The binder covers a mixed surface on a SUKH superfamily protein from Pseudomonas. A target helix presents a tryptophan and a tyrosine, while nearby loops and strands supply prolines, serines, further aromatic rings and charged side chains. The binder, an 81-residue miniprotein, meets this surface with three helices.

Target sequence: MKFDWSSFGIEQGSSVDTNTISQVEKLLSVSFPKSYLDLVTYSDEASPEISSFPYTNEGTCISEFFSFSPDVAPHTISWYSGAEKPPGLPKKMIPIARDASGYLICLNFNTPSITVEIFDPSSSKTDFVANNFDDFVNLWSE

Starting binder sequence: GKEEEEENEKLLFEVYQKTPPEVPKAAQDVFKKYGKKIRKRGKKLDRKVFAESARILRDNPDATAEEIRELVEKLVEEKLQ

Every structure and every effect on binding described here comes from computation, not experiment. Each candidate is built on the template, meaning the best design so far, and compared with it.

## Candidate 1: position 50

Here's what mutating phenylalanine 50 to leucine does to this binder: it greatly raises predicted affinity. On helix 3, the phenylalanine lies against target Arg98 and Gly102, whereas leucine touches Arg98 and Ser101. A smaller aliphatic side chain may fit this loop better than a rigid ring, although contacts also change elsewhere. This candidate becomes the template.

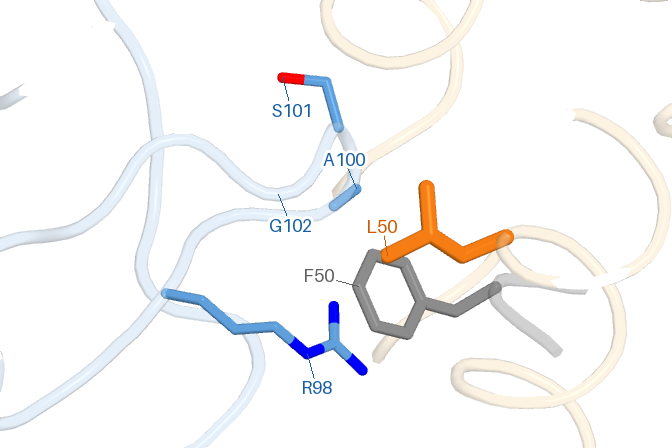
Phenylalanine 50 to leucine beside target Arg98, Ser101 and Gly102, with the old side chain gray, the new one orange and target residues blue. These views use one predicted model apiece and draw its polar contacts as dashes; only those that persist from model to model count as bonds in the text.

## Candidate 2: position 17

Changing glutamine 17 to serine probably leaves the binder holding the target about as tightly, by prediction. From helix 1, glutamine rests on target Pro87 and hydrogen-bonds to Ser124 and the Pro121 backbone. Serine only grazes Pro121, so those bonds seem to bring little net benefit. The template keeps Gln17.

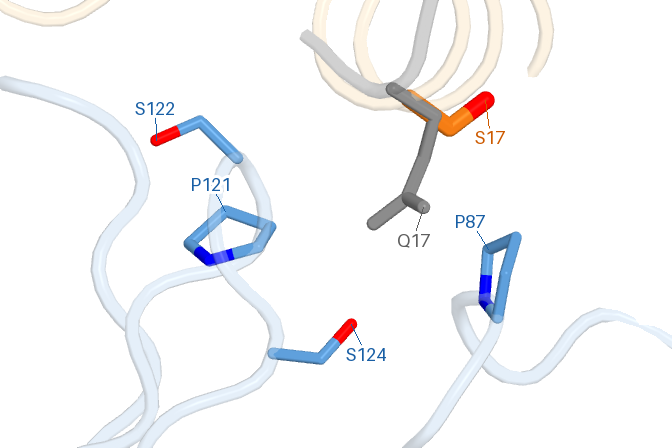
Glutamine 17 to serine, with target Pro87, Pro121, Ser122 and Ser124.

## Candidate 3: positions 5, 17 and 43

Upon mutation of glutamate 5 to threonine, glutamine 17 to tyrosine and lysine 43 to asparagine, the complex is predicted to form far less readily. Binder position 5 loses target Pro74, and position 43 loses its salt bridge to target Glu45. The new tyrosine reaches target Tyr80, Pro86, Arg98 and Leu104, but the binder shifts and several helix 1 residues leave target Trp79. Accommodating the ring may cause the shift, though no mutation is isolated. None is kept.

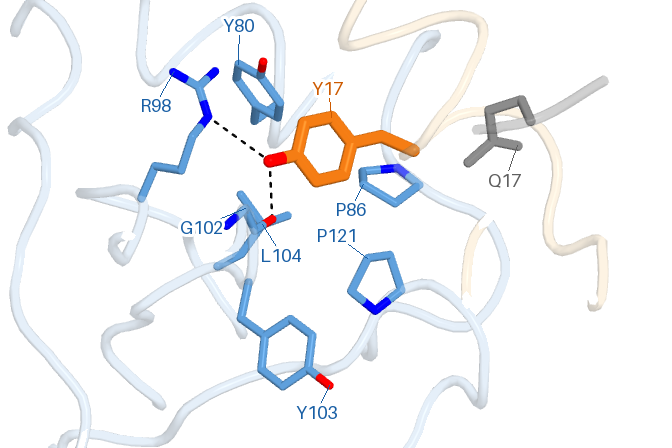
Glutamine 17 to tyrosine near target Tyr80, Pro86 and Arg98, with the old binder laid onto the new pose.

## Candidate 4: positions 17, 28 and 50

Here's what glutamine 17 to serine, glutamine 28 to arginine and leucine 50 to phenylalanine do together: they sharply lower predicted affinity. Binder Ser17 has no lasting contact, while Arg28 on helix 2 keeps glutamine's partners and adds a salt bridge to target Asp120. Given the earlier single mutations, the returning phenylalanine is the likeliest cause, even though it touches more of the target loop than leucine. The template stands.

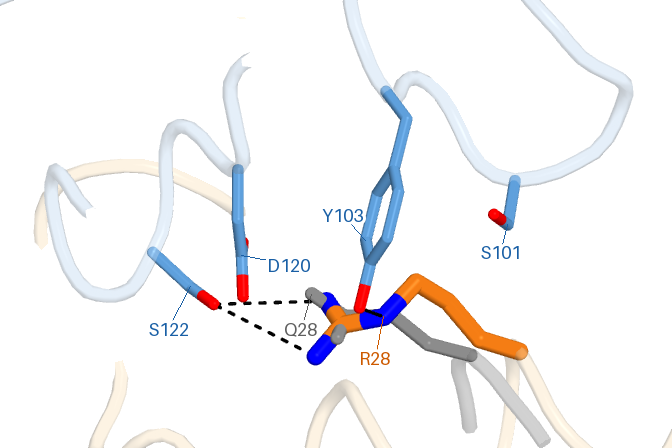
Glutamine 28 to arginine, with target Ser101, Tyr103, Asp120 and Ser122.

## Candidate 5: positions 13, 16 and 43

Mutating phenylalanine 13 to leucine, tyrosine 16 to methionine and lysine 43 to glutamine is expected to leave binding about as tight. Binder Leu13 retains target Pro86 but loses Tyr80 and Pro121. The methionine gives up a hydrogen bond to the target's Ser101 backbone and gains Tyr103, while the glutamine trades target Glu45 for Glu64. Gains may offset losses, and the template is unchanged.

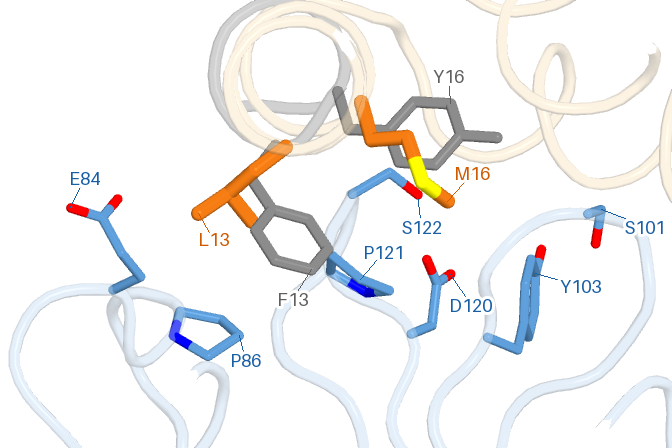
Tyrosine 16 to methionine and phenylalanine 13 to leucine, with target Pro86, Ser101, Tyr103 and Pro121.

## Candidate 6: positions 5, 16 and 28

Upon changing glutamate 5 to glutamine, tyrosine 16 to phenylalanine and glutamine 28 to tyrosine, the modelled complex forms much less readily. Binder Gln5 still touches target Pro74, but Phe16 lacks the hydroxyl that bonded to the target's Ser101 backbone. The new tyrosine hydrogen-bonds to target Tyr55 in place of Tyr103 and Ser122. Since candidate 5 tolerates losing the Ser101 bond, the ring at 28 is a plausible but unproven cause. All three mutations are dropped.

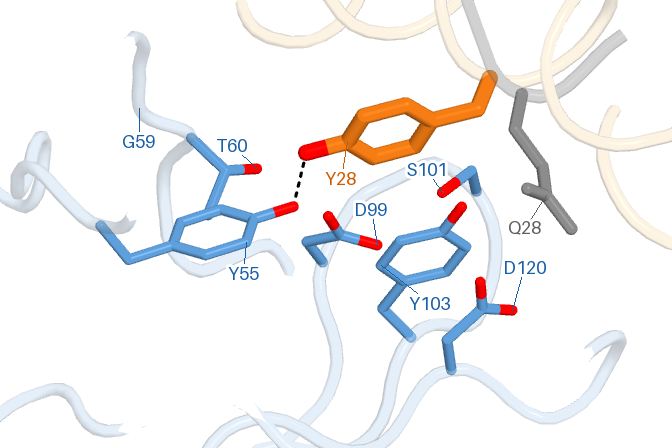
Glutamine 28 to tyrosine, with target Tyr55, Ser101 and Tyr103.

## Candidate 7: positions 6, 9 and 24

Here's what glutamate 6 to alanine, glutamate 9 to isoleucine and proline 24 to valine do: they raise computed affinity. On helix 1, Ala6 stays against target Trp79, and Ile9 spans target Pro74, His75, Trp79 and Tyr80, giving up a hydrogen bond to the last. On helix 2, Val24 only brushes target Ser122. Less charge against this ring-rich patch may help, but the credit belongs to the set, which becomes the new template.

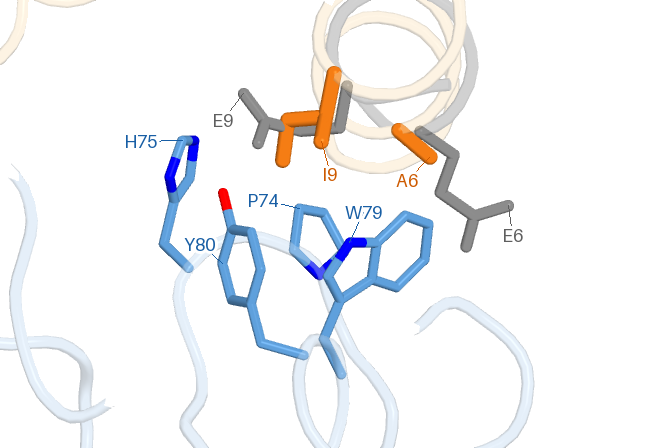
Glutamate 9 to isoleucine and glutamate 6 to alanine, with target Pro74, His75, Trp79 and Tyr80.

## Candidate 8: position 32

Changing lysine 32 to isoleucine probably leaves the modelled binder attached about as tightly. The helix 2 lysine pairs with target Asp99, hydrogen-bonds to Tyr55 and lies along Tyr103; isoleucine instead meets target Thr60. The lysine's polar bonds may barely repay the cost of shedding water. Lys32 stays.

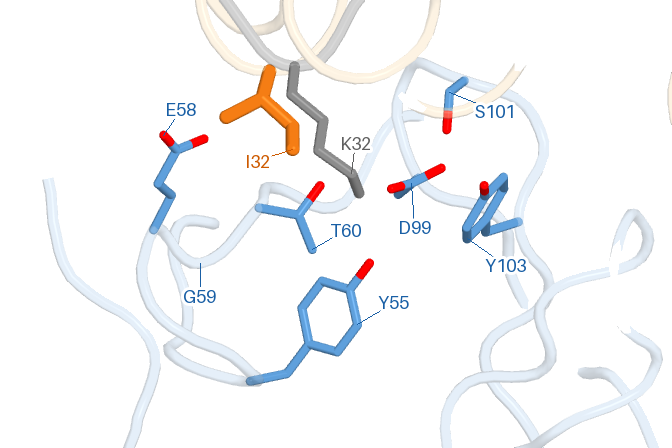
Lysine 32 to isoleucine, with target Tyr55, Thr60, Asp99 and Tyr103.

## Candidate 9: position 49

Upon mutation of valine 49 to isoleucine, the complex is predicted to form about as readily. Neither side chain at this helix 3 position makes sustained contact with the target, consistent with an extra carbon mattering little. The template retains valine.

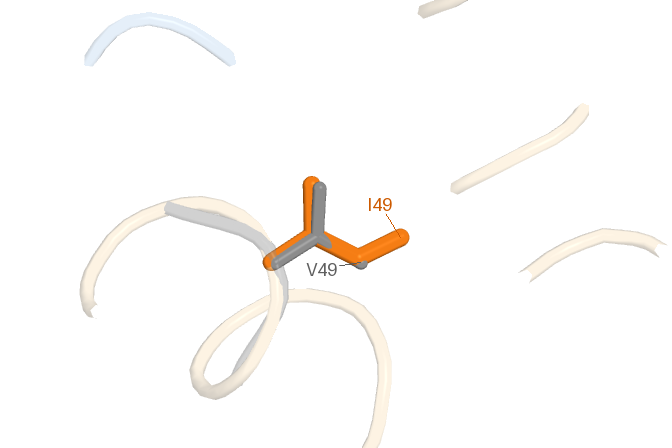
Valine 49 to isoleucine, with no target residue close enough to draw.

## Candidate 10: position 13

Here's what phenylalanine 13 to tyrosine does: it keeps predicted affinity essentially unchanged. Both rings extend from helix 1 to target Tyr80, Pro86 and Pro121. Aromatic faces generally pair well with prolines, and the added hydroxyl gains no hydrogen bond to the target. Binder Phe13 remains.

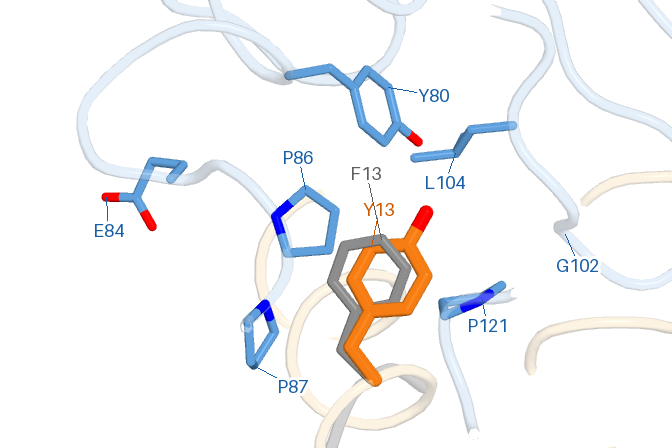
Phenylalanine 13 to tyrosine, with target Tyr80, Pro86 and Pro121.

## Candidate 11: position 43

Mutating lysine 43 to arginine is expected to leave the target bound about as tightly. Both helix 3 residues hydrogen-bond to the backbone of target Glu45, while the salt bridge moves from Glu45 to target Glu64. This acidic patch appears to accept either positive side chain. The template keeps lysine.

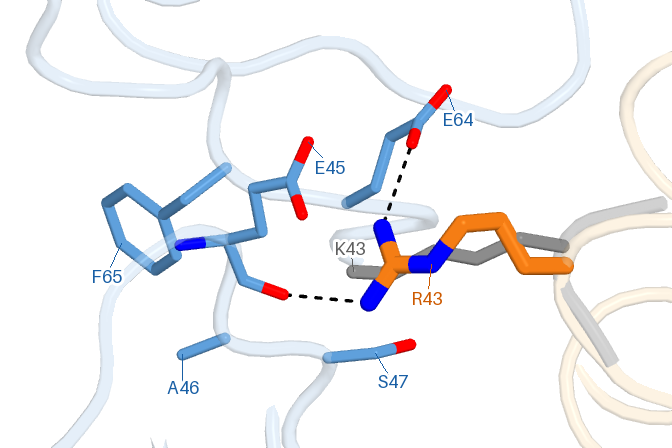
Lysine 43 to arginine, with target Glu45, Ser47 and Glu64.

## Candidate 12: position 39

Upon changing arginine 39 to lysine, the computed complex forms about as readily. From helix 2, arginine hydrogen-bonds to the target backbone at Ser47 and Pro48. Lysine bonds to that backbone at Pro48 and Ile62, and also to target Ser51, suggesting that either long donor can find partners here. The mutation is not carried forward.

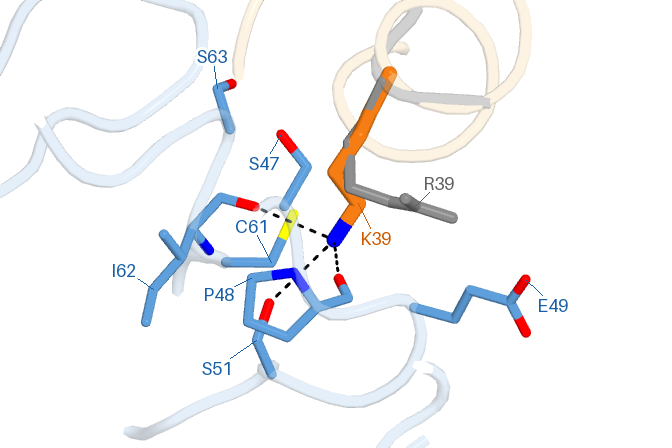
Arginine 39 to lysine, with target Ser47, Pro48, Ser51 and Ile62.

## Candidate 13: position 47

Here's what arginine 47 to asparagine does to the binder: it greatly lowers predicted affinity. The helix 3 arginine forms a salt bridge with target Glu64 and leans on His75, despite the nearby positive charge of target Arg98. Asparagine hydrogen-bonds to Arg98 but loses both other partners, and helix 1 sheds some contacts. Arginine's reach and charge apparently outweigh any repulsion, and it stays.

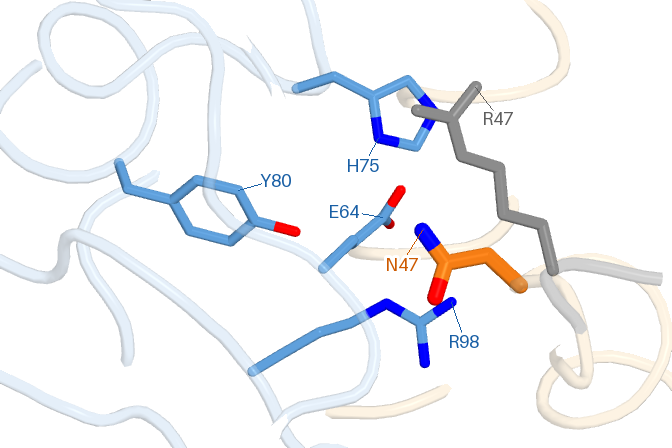
Arginine 47 to asparagine, with target Glu64, His75 and Arg98.

## Candidate 14: positions 5, 9 and 13

Together, glutamate 5 to tyrosine, isoleucine 9 to valine and phenylalanine 13 to leucine are expected to leave binding far weaker. The tyrosine reaches target Glu64 and Arg98, but valine retains only target Pro74, and leucine exchanges target Tyr80 and Pro86 for Trp79. Shrinking both side chains may loosen helix 1, although Leu13 is tolerated in candidate 5 and Tyr5 could contribute. The template is unchanged.

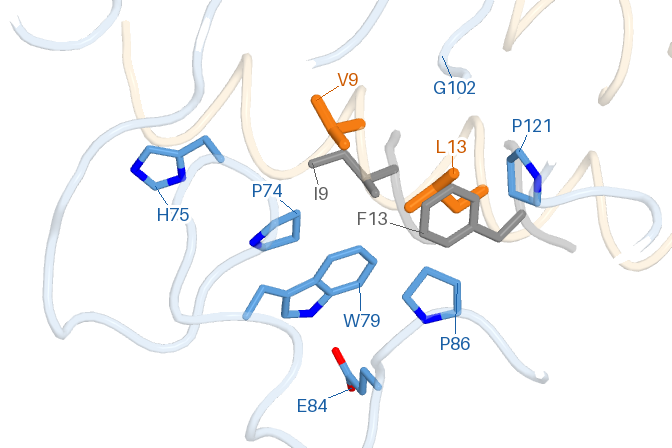
Phenylalanine 13 to leucine and isoleucine 9 to valine, with target Pro74, Trp79, Pro86 and Pro121.

## Candidate 15: position 9

Upon reverting isoleucine 9 to glutamate, the modelled complex forms about as readily. Glutamate loses target Pro74 and Trp79 but keeps His75 and Tyr80, hydrogen-bonding to the latter. That bond may compensate for the lost packing, so isoleucine alone is unlikely to explain candidate 7. The template still carries Ile9.

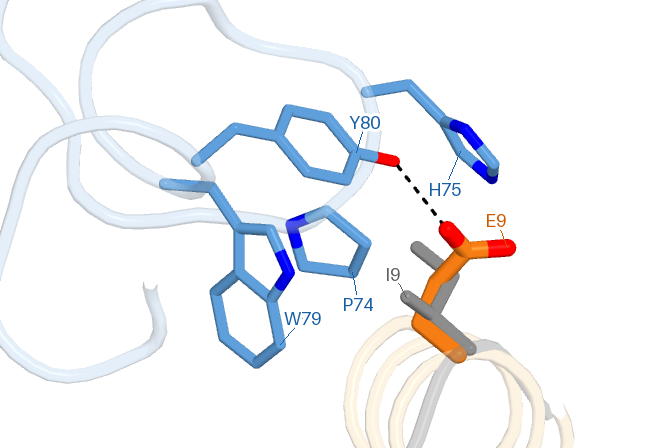
Isoleucine 9 to glutamate, with target Pro74, His75, Trp79 and Tyr80.

## Candidate 16: positions 17, 36 and 50

Here's what glutamine 17 to threonine, lysine 36 to tryptophan and leucine 50 to glutamine do: they steeply lower computed affinity. Threonine loses hydrogen bonds to the target backbone, and tryptophan forfeits lysine's bond to target Ser52 while scarcely reaching Cys61. The new glutamine replaces packing against target Ser101 with a bond to the Ala100 backbone. Because serine is tolerated at 17, suspicion falls on positions 36 and 50 without separating them. None of these mutations is kept.

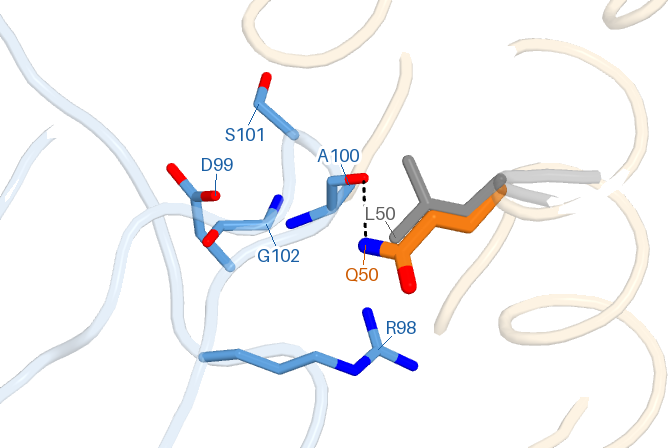
Leucine 50 to glutamine, with target Arg98, Ala100 and Ser101.

## Candidate 17: position 50

Changing leucine 50 to tyrosine is predicted to leave the binder holding the target less tightly. Leucine sits against target Ser101, whereas tyrosine only skims target Tyr80, Ala100 and Gly102. As with phenylalanine, an aromatic ring seems a poorer match for this loop. Leucine stays.

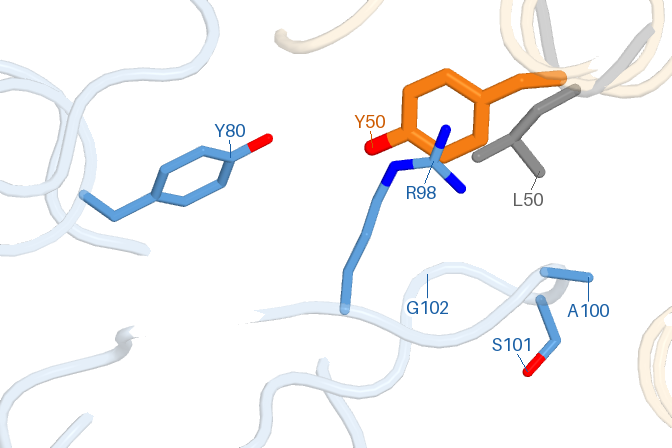
Leucine 50 to tyrosine, with target Tyr80, Ala100, Ser101 and Gly102.

## The resulting design and the target's preferences

The best design is candidate 7, with far stronger predicted binding than the start. It carries glutamate 6 to alanine, glutamate 9 to isoleucine, proline 24 to valine and phenylalanine 50 to leucine.

Final binder sequence: GKEEEAENIKLLFEVYQKTPPEVVKAAQDVFKKYGKKIRKRGKKLDRKVLAESARILRDNPDATAEEIRELVEKLVEEKLQ

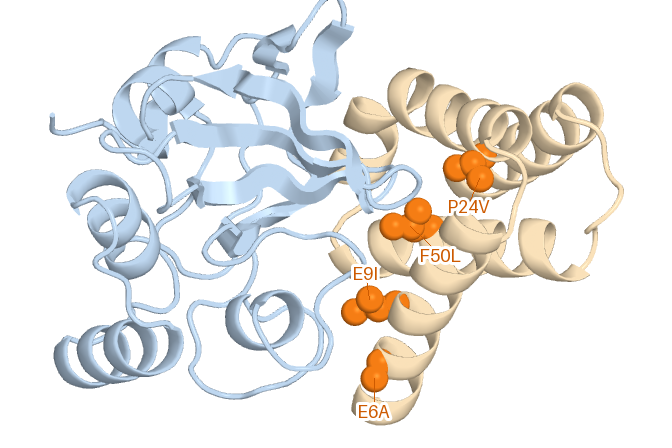
The whole final complex, with the target pale blue, the binder pale orange and side chains that differ from the start as orange spheres.

The predictions most clearly favor two residues on binder helix 3: a compact aliphatic leucine at 50 against target Ser101, and a long, positive arginine at 47 reaching target Glu64 and His75. On helix 1, they favor keeping the target's aromatic and proline rings covered, with isoleucine or glutamate at 9 and phenylalanine or tyrosine at 13. Binder Ala6 and Val24 are supported only as a set with Ile9.

Lysine and arginine serve about equally at binder positions 39 and 43, and there is room for serine at 17 or isoleucine at 32 or 49. Binder Phe31 covers target Ala100 and Ser101, and binder Asp46 pairs with target Arg98, but their importance is untested.

The predictions disfavor phenylalanine or tyrosine at binder position 50 and a short, neutral asparagine at 47. More tentatively, because the evidence comes from combined mutations, they argue against large rings at 5, 17, 28 or 36, glutamine at 50, and shrinking positions 9 and 13 together.